# Designing a minibinder against a Bacteroidales DUF1064 protein

The target was a DUF1064 domain-containing protein from Bacteroidales.

Target sequence: MSLNKKMMQTKYFSNKIVTPFGKFDSKKEYYEFLRLKDMEKRGEISNLMLQPCFEIIPKLTKKVKVKLKTKVKYVDRVDEMAAHYTADFSYFLPNGQMVVCEVKSQGTILARDYPLRRKLVKQLFKKWNSEQGKEIYIFKEII

Starting minibinder: QTERERRRRALTAKVRARLFKFEPQLYFLRQMAASAKNSNLRKQYKRLIRQVVEEIQALLRAQ

The two are predicted to dock like this:
Amino acid sequence: MSLNKKMMQTKYFSNKIVTPFGKFDSKKEYYEFLRLKDMEKRGEISNLMLQPCFEIIPKLTKKVKVKLKTKVKYVDRVDEMAAHYTADFSYFLPNGQMVVCEVKSQGTILARDYPLRRKLVKQLFKKWNSEQGKEIYIFKEII
Amino acid sequence: QTERERRRRALTAKVRARLFKFEPQLYFLRQMAASAKNSNLRKQYKRLIRQVVEEIQALLRAQ
Repeated sequence: MSLNKKMMQTKYFSNKIVTPFGKFDSKKEYYEFLRLKDMEKRGEISNLMLQPCFEIIPKLTKKVKVKLKTKVKYVDRVDEMAAHYTADFSYFLPNGQMVVCEVKSQGTILARDYPLRRKLVKQLFKKWNSEQGKEIYIFKEII
Repeated sequence: QTERERRRRALTAKVRARLFKFEPQLYFLRQMAASAKNSNLRKQYKRLIRQVVEEIQALLRAQ
């Protein structure tokens, strides 16, 4: 019963893998998770996180005129929402470096905006590394 | 006296070096928490921040 049900759930989610640790977009992503989890158990990495999501473009605001009884006031309003990037994993190395990791899969290749989002993450990490004076933040693609 | 001062500076430098690796971890996690798109993610990042802070506190107590 349970084994057959797991097989049906995998089939229903079209290349998604349902596991005790959650859903993964591919077998490749799941195997990388297992490898990283084992590394965490051995102390080779720490703070392993799935689906880390962080801002790559901050929100844009604009001044909007508001009329009050006795004066005119300008207030901030949202003009454009922030843009976020979600990677497959993030973790810390013992030397203090941080890795954000993307496992390349058919879904990743087909995502229309992935090349742009990748460029933005790389620019952001370059800026942060420049501010730190050394290479701390690493963007990694597993092909 | 000079030898004691040199040993004290060396010990402080060793502690500072061990603490230095946590600074970029906290910076990243705080950025992620501050810009988290929902409360579940923000709570998760705050939990990771707390874990790092606890590691720092444990390191300081061991000195």

All structures and binding effects described here were computed, and none was measured.

1. The first variant combined Q25N+Y27F+L29T+Y45T, with three substitutions in the binder's first helix and one in its second. The starting design had no reliable placement on the target, so the old residues had no known partners. The variant came out behind in the prediction. It also lacked a dependable pose, leaving no contacts to explain the difference.

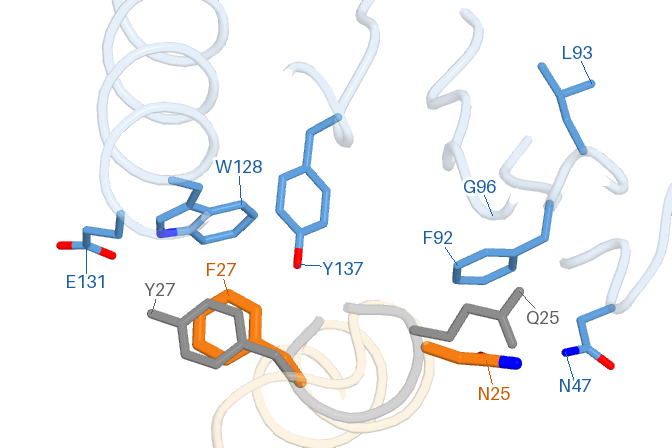
Y27F and Q25N with target residues including Asn47, Phe92 and Trp128, with old side chains in gray, new ones in orange and the target's residues in blue. The close-ups each come from a single predicted structure, whose polar contacts are dashed; only those that persist from model to model count as bonds in the text.

2. M32L replaced a first-helix methionine, again with no established contacts. Predicted binding was greatly improved, and this variant became the parent. The binder now had a defined pose, with Leu32 against the target's Pro52 and Phe54. Leucine is branched and less flexible than methionine, which may have given it a better fit on this nonpolar patch.

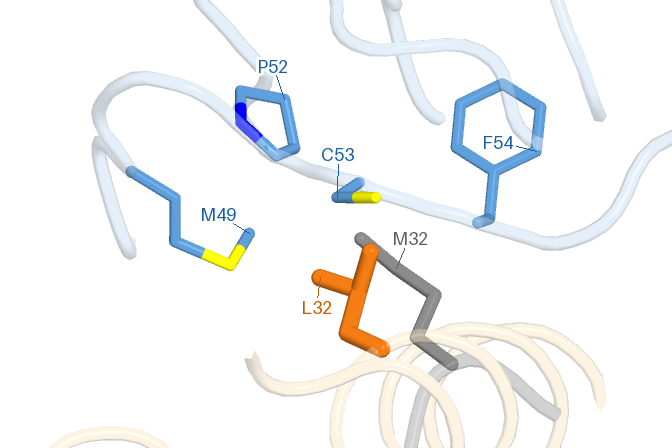
M32L with the target's Met49, Pro52, Cys53 and Phe54.

3. P24W+Q25W+L32F+S35V enlarged four side chains along the first helix. Pro24 had touched the target's Ile136 and made a backbone hydrogen bond to Tyr137, while Gln25 lay on the target's Phe92 and Met98. Leu32 covered its nonpolar patch, and Ser35 met the target's Cys53 and hydrogen-bonded to His84. The combination was predicted to be highly damaging. No credible pose remained, perhaps because the new rings crowded the interface, although no single substitution could be blamed.

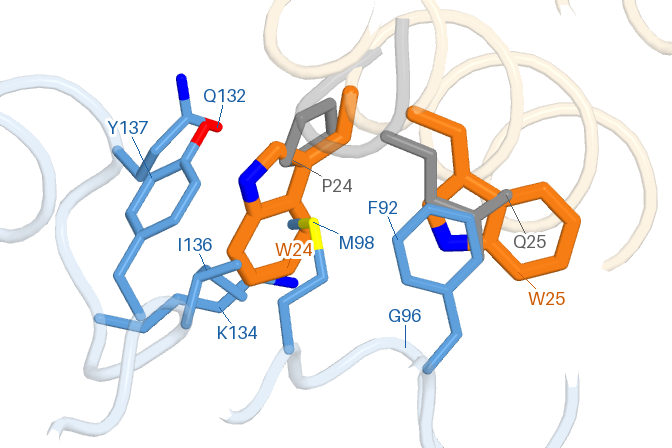
P24W and Q25W laid onto the parent's pose, with target residues including Phe92, Met98, Ile136 and Tyr137.

4. P24N+F28Y added polar groups at two first-helix positions. Pro24 sat by the target's Ile136 and Tyr137, and Phe28 lay among the target's Phe54, Ser90, Met98, Val100, Trp128 and Tyr137. Predicted affinity increased, and both substitutions were carried forward. Asn24 kept proline's contacts and added a hydrogen bond to the backbone of the target's Gly96. Tyr28 retained most of the ring's packing while its hydroxyl bonded to the target's Ser90. Either bond could have helped, apparently outweighing some packing lost by the binder's Leu29 and Leu32.

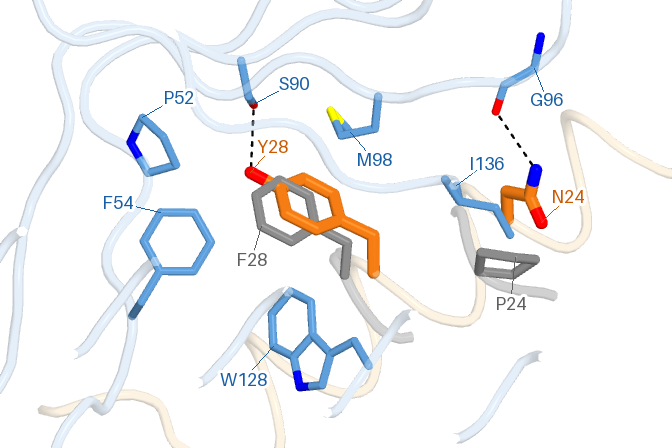
F28Y and P24N with target residues including Phe54, Ser90, Gly96 and Ile136.

5. In N24R+L32D+S35Q+K37R, the new Asn24 was exchanged along with Leu32, which now rested on the target's Met49 and Phe54. Ser35 had touched the target's Glu55 and bonded through its backbone to His84, and Lys37, in the binder's loop, had lain against the target's Cys53 and His84. This variant fell far behind in the prediction and had no trustworthy pose. Putting a charged aspartate on a nonpolar patch was one plausible cause, and the length of Arg24 another.

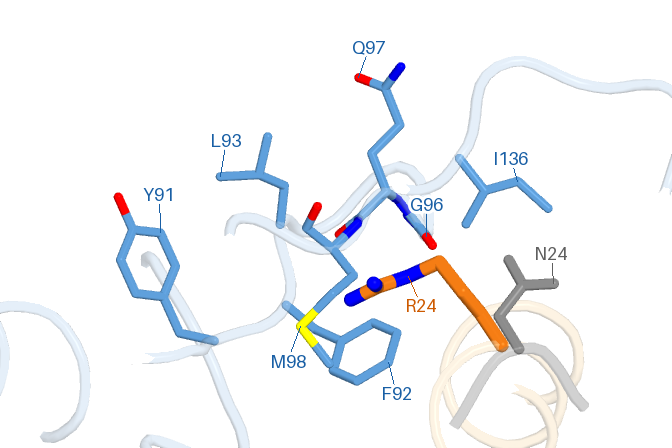
N24R laid onto the parent's pose, with target residues including Phe92, Gly96, Met98 and Ile136.

6. Q31I changed a first-helix glutamine that leaned on the target's Trp128. Predicted binding was sharply reduced, and the binder could no longer be placed with confidence. A more hydrophobic side chain might seem a natural partner for tryptophan, but isoleucine branches close to the backbone and may have been unable to lie along the ring as glutamine did.

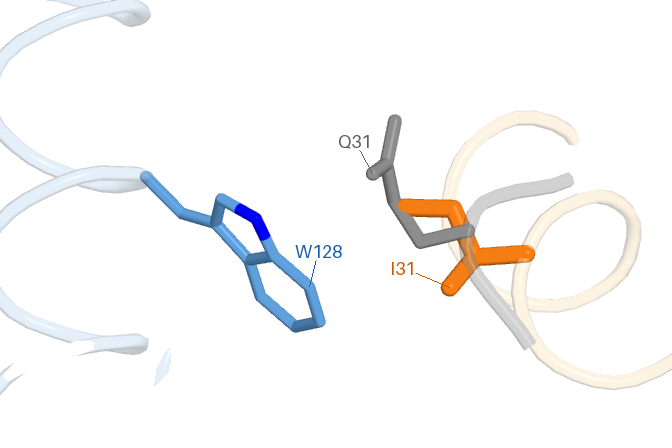
Q31I with the target's Trp128.

7. S35N was tried alone, at the end of the first helix, where serine touched the target's Glu55 and made a backbone hydrogen bond to His84. The substitution was predicted to be tolerated, with essentially no change, and the parent kept its serine. Asn35 made the same contacts, as might be expected when the hydrogen bond comes from the main chain.

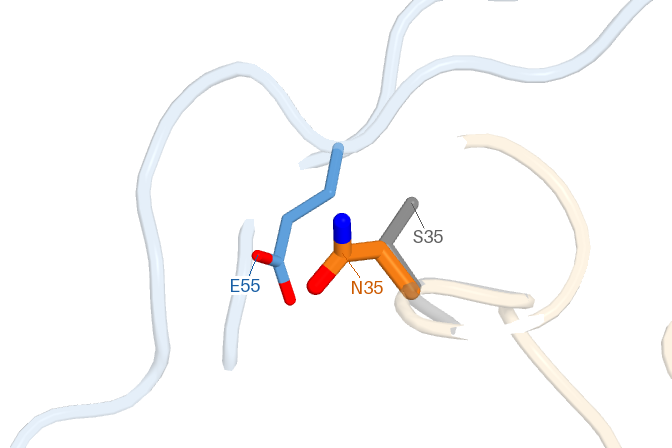
S35N with the target's Glu55.

8. F20L+Y27V removed two aromatic rings from the first helix. Phe20 had rested on the target's Gly96 and Lys134. Tyr27 had packed against the target's Trp128, Gln132 and Tyr137 and hydrogen-bonded to Glu131. Predicted affinity decreased steeply. The variant had no settled pose, possibly because the smaller side chains covered less surface, though their effects could not be separated.

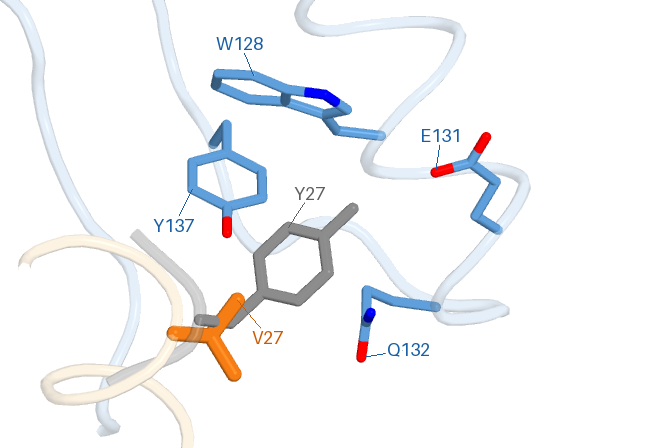
Y27V with the target's Trp128, Glu131, Gln132 and Tyr137.

9. Y28N put a small amide in place of the tyrosine that bonded to the target's Ser90 and nestled among Phe54, Met98, Trp128 and Tyr137. The prediction put it well behind the parent, with no reliable pose. Asparagine can form hydrogen bonds, but it was probably too short to reach that serine or fill the largely hydrophobic space around it.

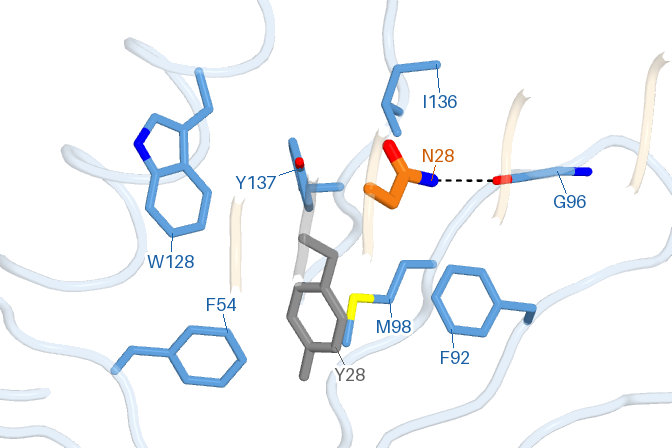
Y28N with target residues including Phe54, Met98, Trp128 and Tyr137.

10. L41K altered the second helix, where Leu41 touched the target's Cys53. It was predicted to be advantageous and became the new parent. Lys41 hydrogen-bonded to the backbone of the target's Gln51, while the binder's Tyr28 lost its contact with the target's Tyr137. A long, flexible side chain ending in an amine presumably suited a site with an accessible backbone carbonyl.

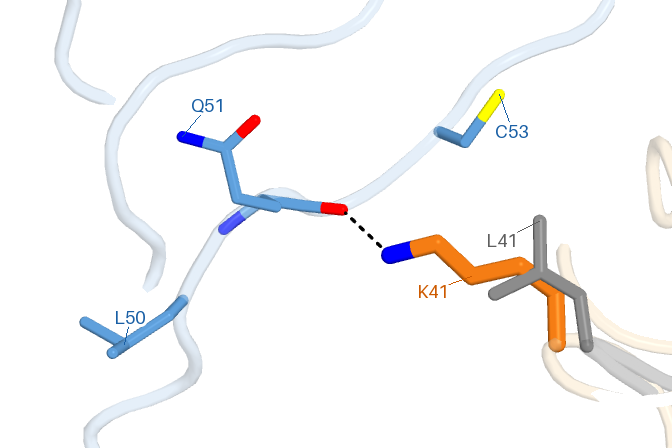
L41K with the target's Leu50, Gln51 and Cys53.

11. K21F replaced a first-helix lysine that hydrogen-bonded to the target's Ser46 and lay across Phe92 and Gly96. Predicted binding was much reduced. The binder adopted a different pose, with Phe21 against the target's Met49, Phe54, Phe92 and Met98, much of the surface the binder's Tyr28 had used. The added ring may have competed for that site and favored a poorer overall arrangement.

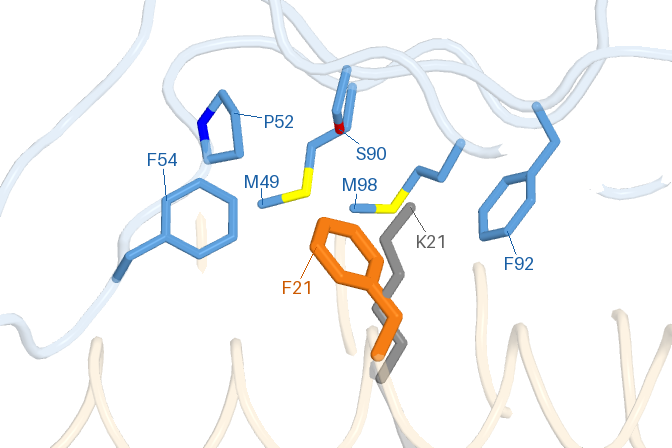
K21F, with the old binder laid onto the new pose, and target residues including Met49, Phe54, Phe92 and Met98.

12. Q25I substituted a glutamine that touched the target's Phe92 and hydrogen-bonded to Asn47. The result was a large decrease in predicted affinity. Ile25 still reached the target's Phe92 but could not make the hydrogen bond, and the binder's Tyr45 also lost its bond to the backbone of the target's Cys53. The missing amide and the branched shape may both have mattered.

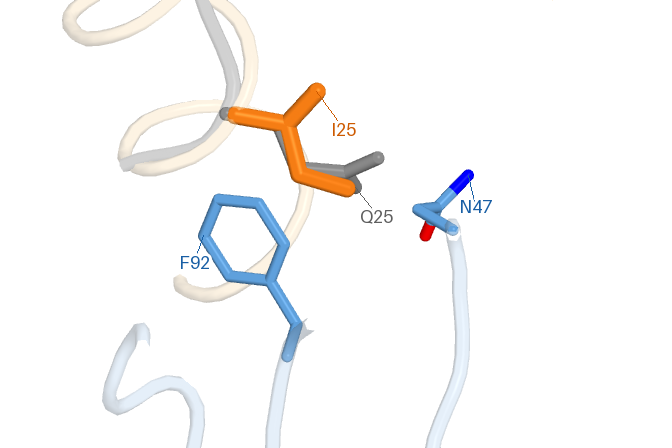
Q25I with the target's Asn47 and Phe92.

13. F20L+N24H changed neighbors one helical turn apart. Phe20 had covered the target's Gly96, Lys134 and Ile136, while Asn24 touched Ile136 and bonded to Gly96 and Tyr137. The pair was predicted to be severely damaging. Leu20 only grazed the target's Lys134. His24 kept the backbone bond to the target's Tyr137 and packed on Phe92 and Ile136, but lost the bond to Gly96. The binder's Tyr28 also slipped off the target's Phe92, and any of these losses could have contributed.

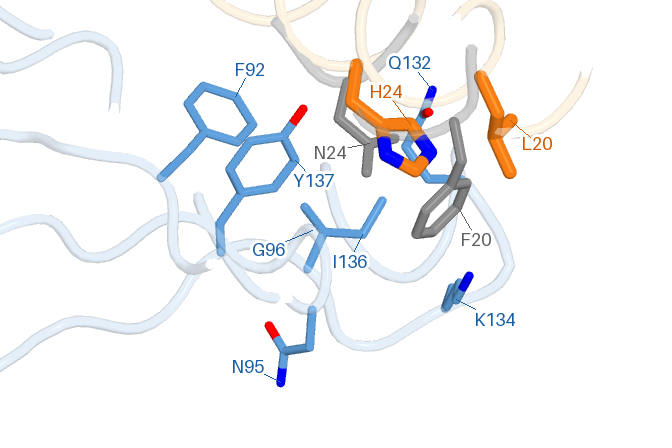
N24H and F20L with target residues including Phe92, Gly96, Lys134 and Ile136.

14. Y28T returned to the tyrosine that bonded to the target's Ser90 and now packed with Phe54, Phe92, Met98 and Trp128. Predicted binding dropped heavily, and no convincing pose emerged. Threonine offered a hydroxyl, but without the ring it probably could neither reach the serine nor fill the site.

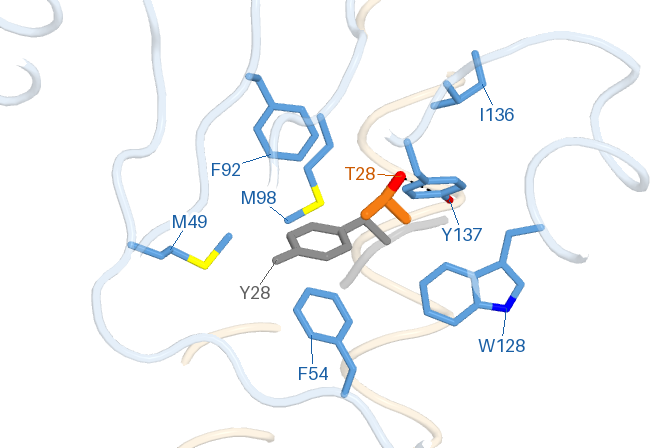
Y28T with target residues including Phe54, Phe92, Met98 and Trp128.

15. Y27E+Y28I+S35Y+K37Q removed both the tyrosine beside the target's Trp128 and Glu131 and the one bonded to its Ser90. It also replaced Ser35 and Lys37, which met the target around Cys53, Glu55 and His84. The variant came out far behind in the prediction, without a defined pose. This fitted the earlier results at position 28, although the other substitutions may have added to the loss.

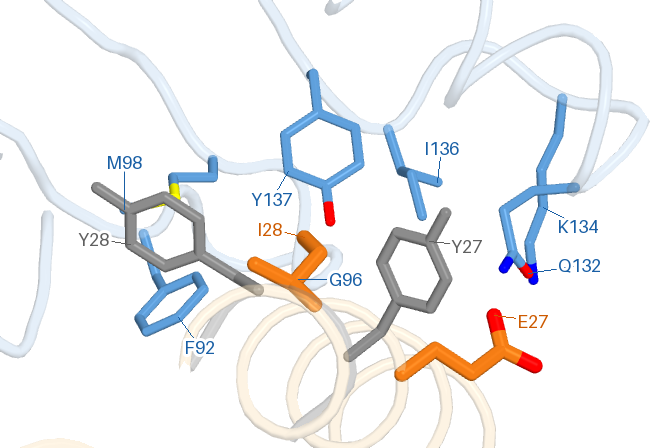
Y28I and Y27E with target residues including Phe92, Met98, Gln132 and Tyr137.

16. Q25M offered an unbranched, nonpolar replacement for the glutamine contacting the target's Asn47 and Phe92. Predicted affinity decreased, though less than with isoleucine. Met25 touched both target residues but made no hydrogen bond, and the binder's Tyr28 lost contact with the target's Phe92. Methionine seemed to mimic glutamine's shape without supplying its polar end.

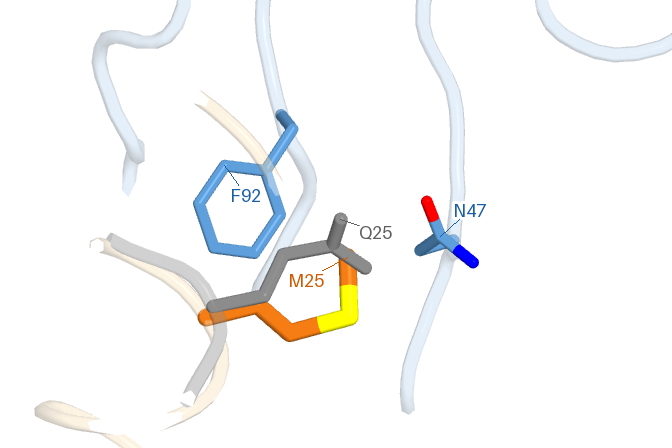
Q25M with the target's Asn47 and Phe92.

17. L32V+A33Y+S35N+N40R spanned both helices. Leu32 had lain on the target's Met49 and Phe54, and Ser35 by Glu55 and His84, while Ala33 and Asn40 had no persistent partners. This variant came out ahead in the prediction and became the parent. Val32 stayed on the target's Phe54, and Asn35 packed against Cys53, Phe54 and His84, hydrogen-bonding to the histidine. Tyr33 and Arg40 made no lasting target contacts. Farther along the helix, Asn24 gained contact with the target's Gln132 and a side-chain bond to Tyr137, while Lys21 let go of the target's Ser46 and Phe92. S35N alone had been neutral in an earlier parent, so the gain may have reflected a joint adjustment of the fit.

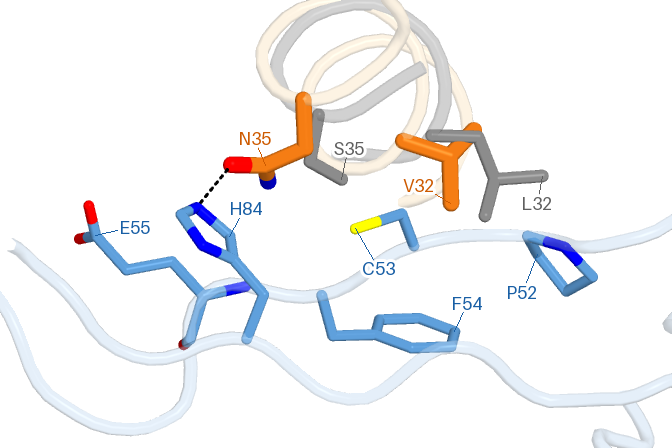
S35N and L32V, with the old binder laid onto the new pose, and target residues including Cys53, Phe54 and His84.

18. Y27I changed only the tyrosine that now packed against and hydrogen-bonded to the target's Trp128. Predicted binding was strongly reduced. Ile27 merely brushed the target's Gln132 and Tyr137, and the binder's Asn24 lost its hydrogen bonds to the target's Tyr137. The tyrosine therefore appeared to support its neighbor's interactions as well as making its own.

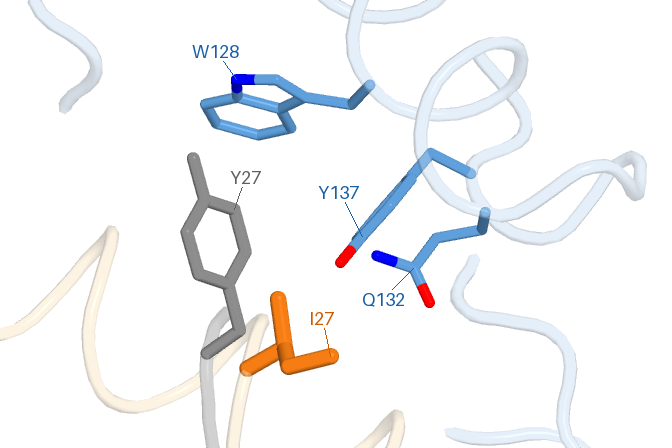
Y27I with the target's Trp128, Gln132 and Tyr137.

19. N24F replaced the asparagine that touched the target's Ile136 and hydrogen-bonded to Gln132 and Tyr137. It was predicted to be very damaging, and the binder had no dependable pose. Phenylalanine cannot make those side-chain bonds, but neither could the original proline, which had allowed a pose. Bulk was thus a likely part of the problem, consistent with the tryptophan, arginine and histidine variants.

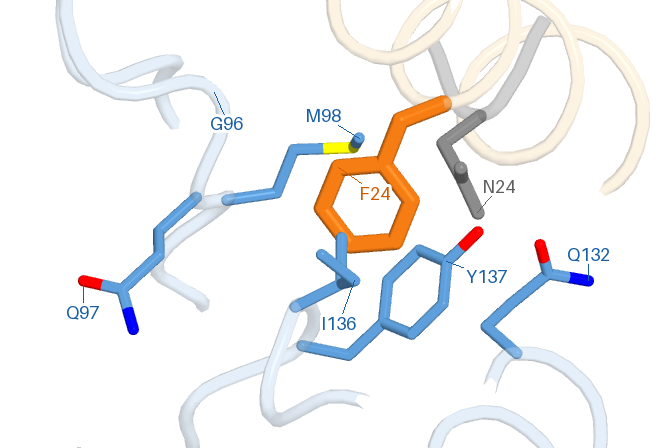
N24F laid onto the parent's pose, with target residues including Gln132, Ile136 and Tyr137.

The best design overall was variant 17, which differed from the start by P24N+F28Y+M32V+A33Y+S35N+N40R+L41K. Its predicted binding was greatly improved, and its interface was modelled with confidence.

Final minibinder: QTERERRRRALTAKVRARLFKFENQLYYLRQVYANAKNSRKRKQYKRLIRQVVEEIQALLRAQ

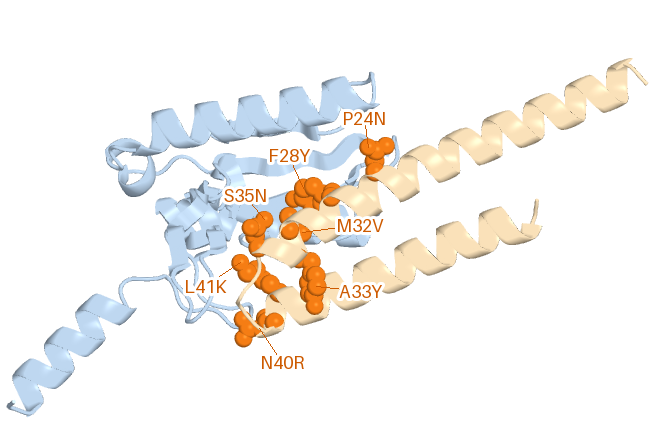
The final complex, with the target in pale blue, the binder in pale orange and side chains that differ from the start as orange spheres.

For this target, the predictions favored an interface carried mainly by the binder's first helix. At its center, position 28 needed an aromatic ring for the surface around the target's Phe54, Phe92 and Met98, with tyrosine also bonding to Ser90. Position 27 did best as tyrosine against the target's Trp128, and position 24 as a compact asparagine bonding to Gln132 and Tyr137. Position 32 suited leucine or valine on the target's Phe54.

Around that core, the predictions favored glutamine at 25 and 31, lysine at 21, serine or asparagine at 35 beside the target's His84, and lysine at 41 reaching the backbone of the target's Gln51. Phe20 seemed worth keeping, although it was never changed alone. The substitutions to avoid were those that removed the rings at 27 or 28, added bulk at 24, or put the tested hydrophobic residues in place of the polar side chains at 21, 25 and 31.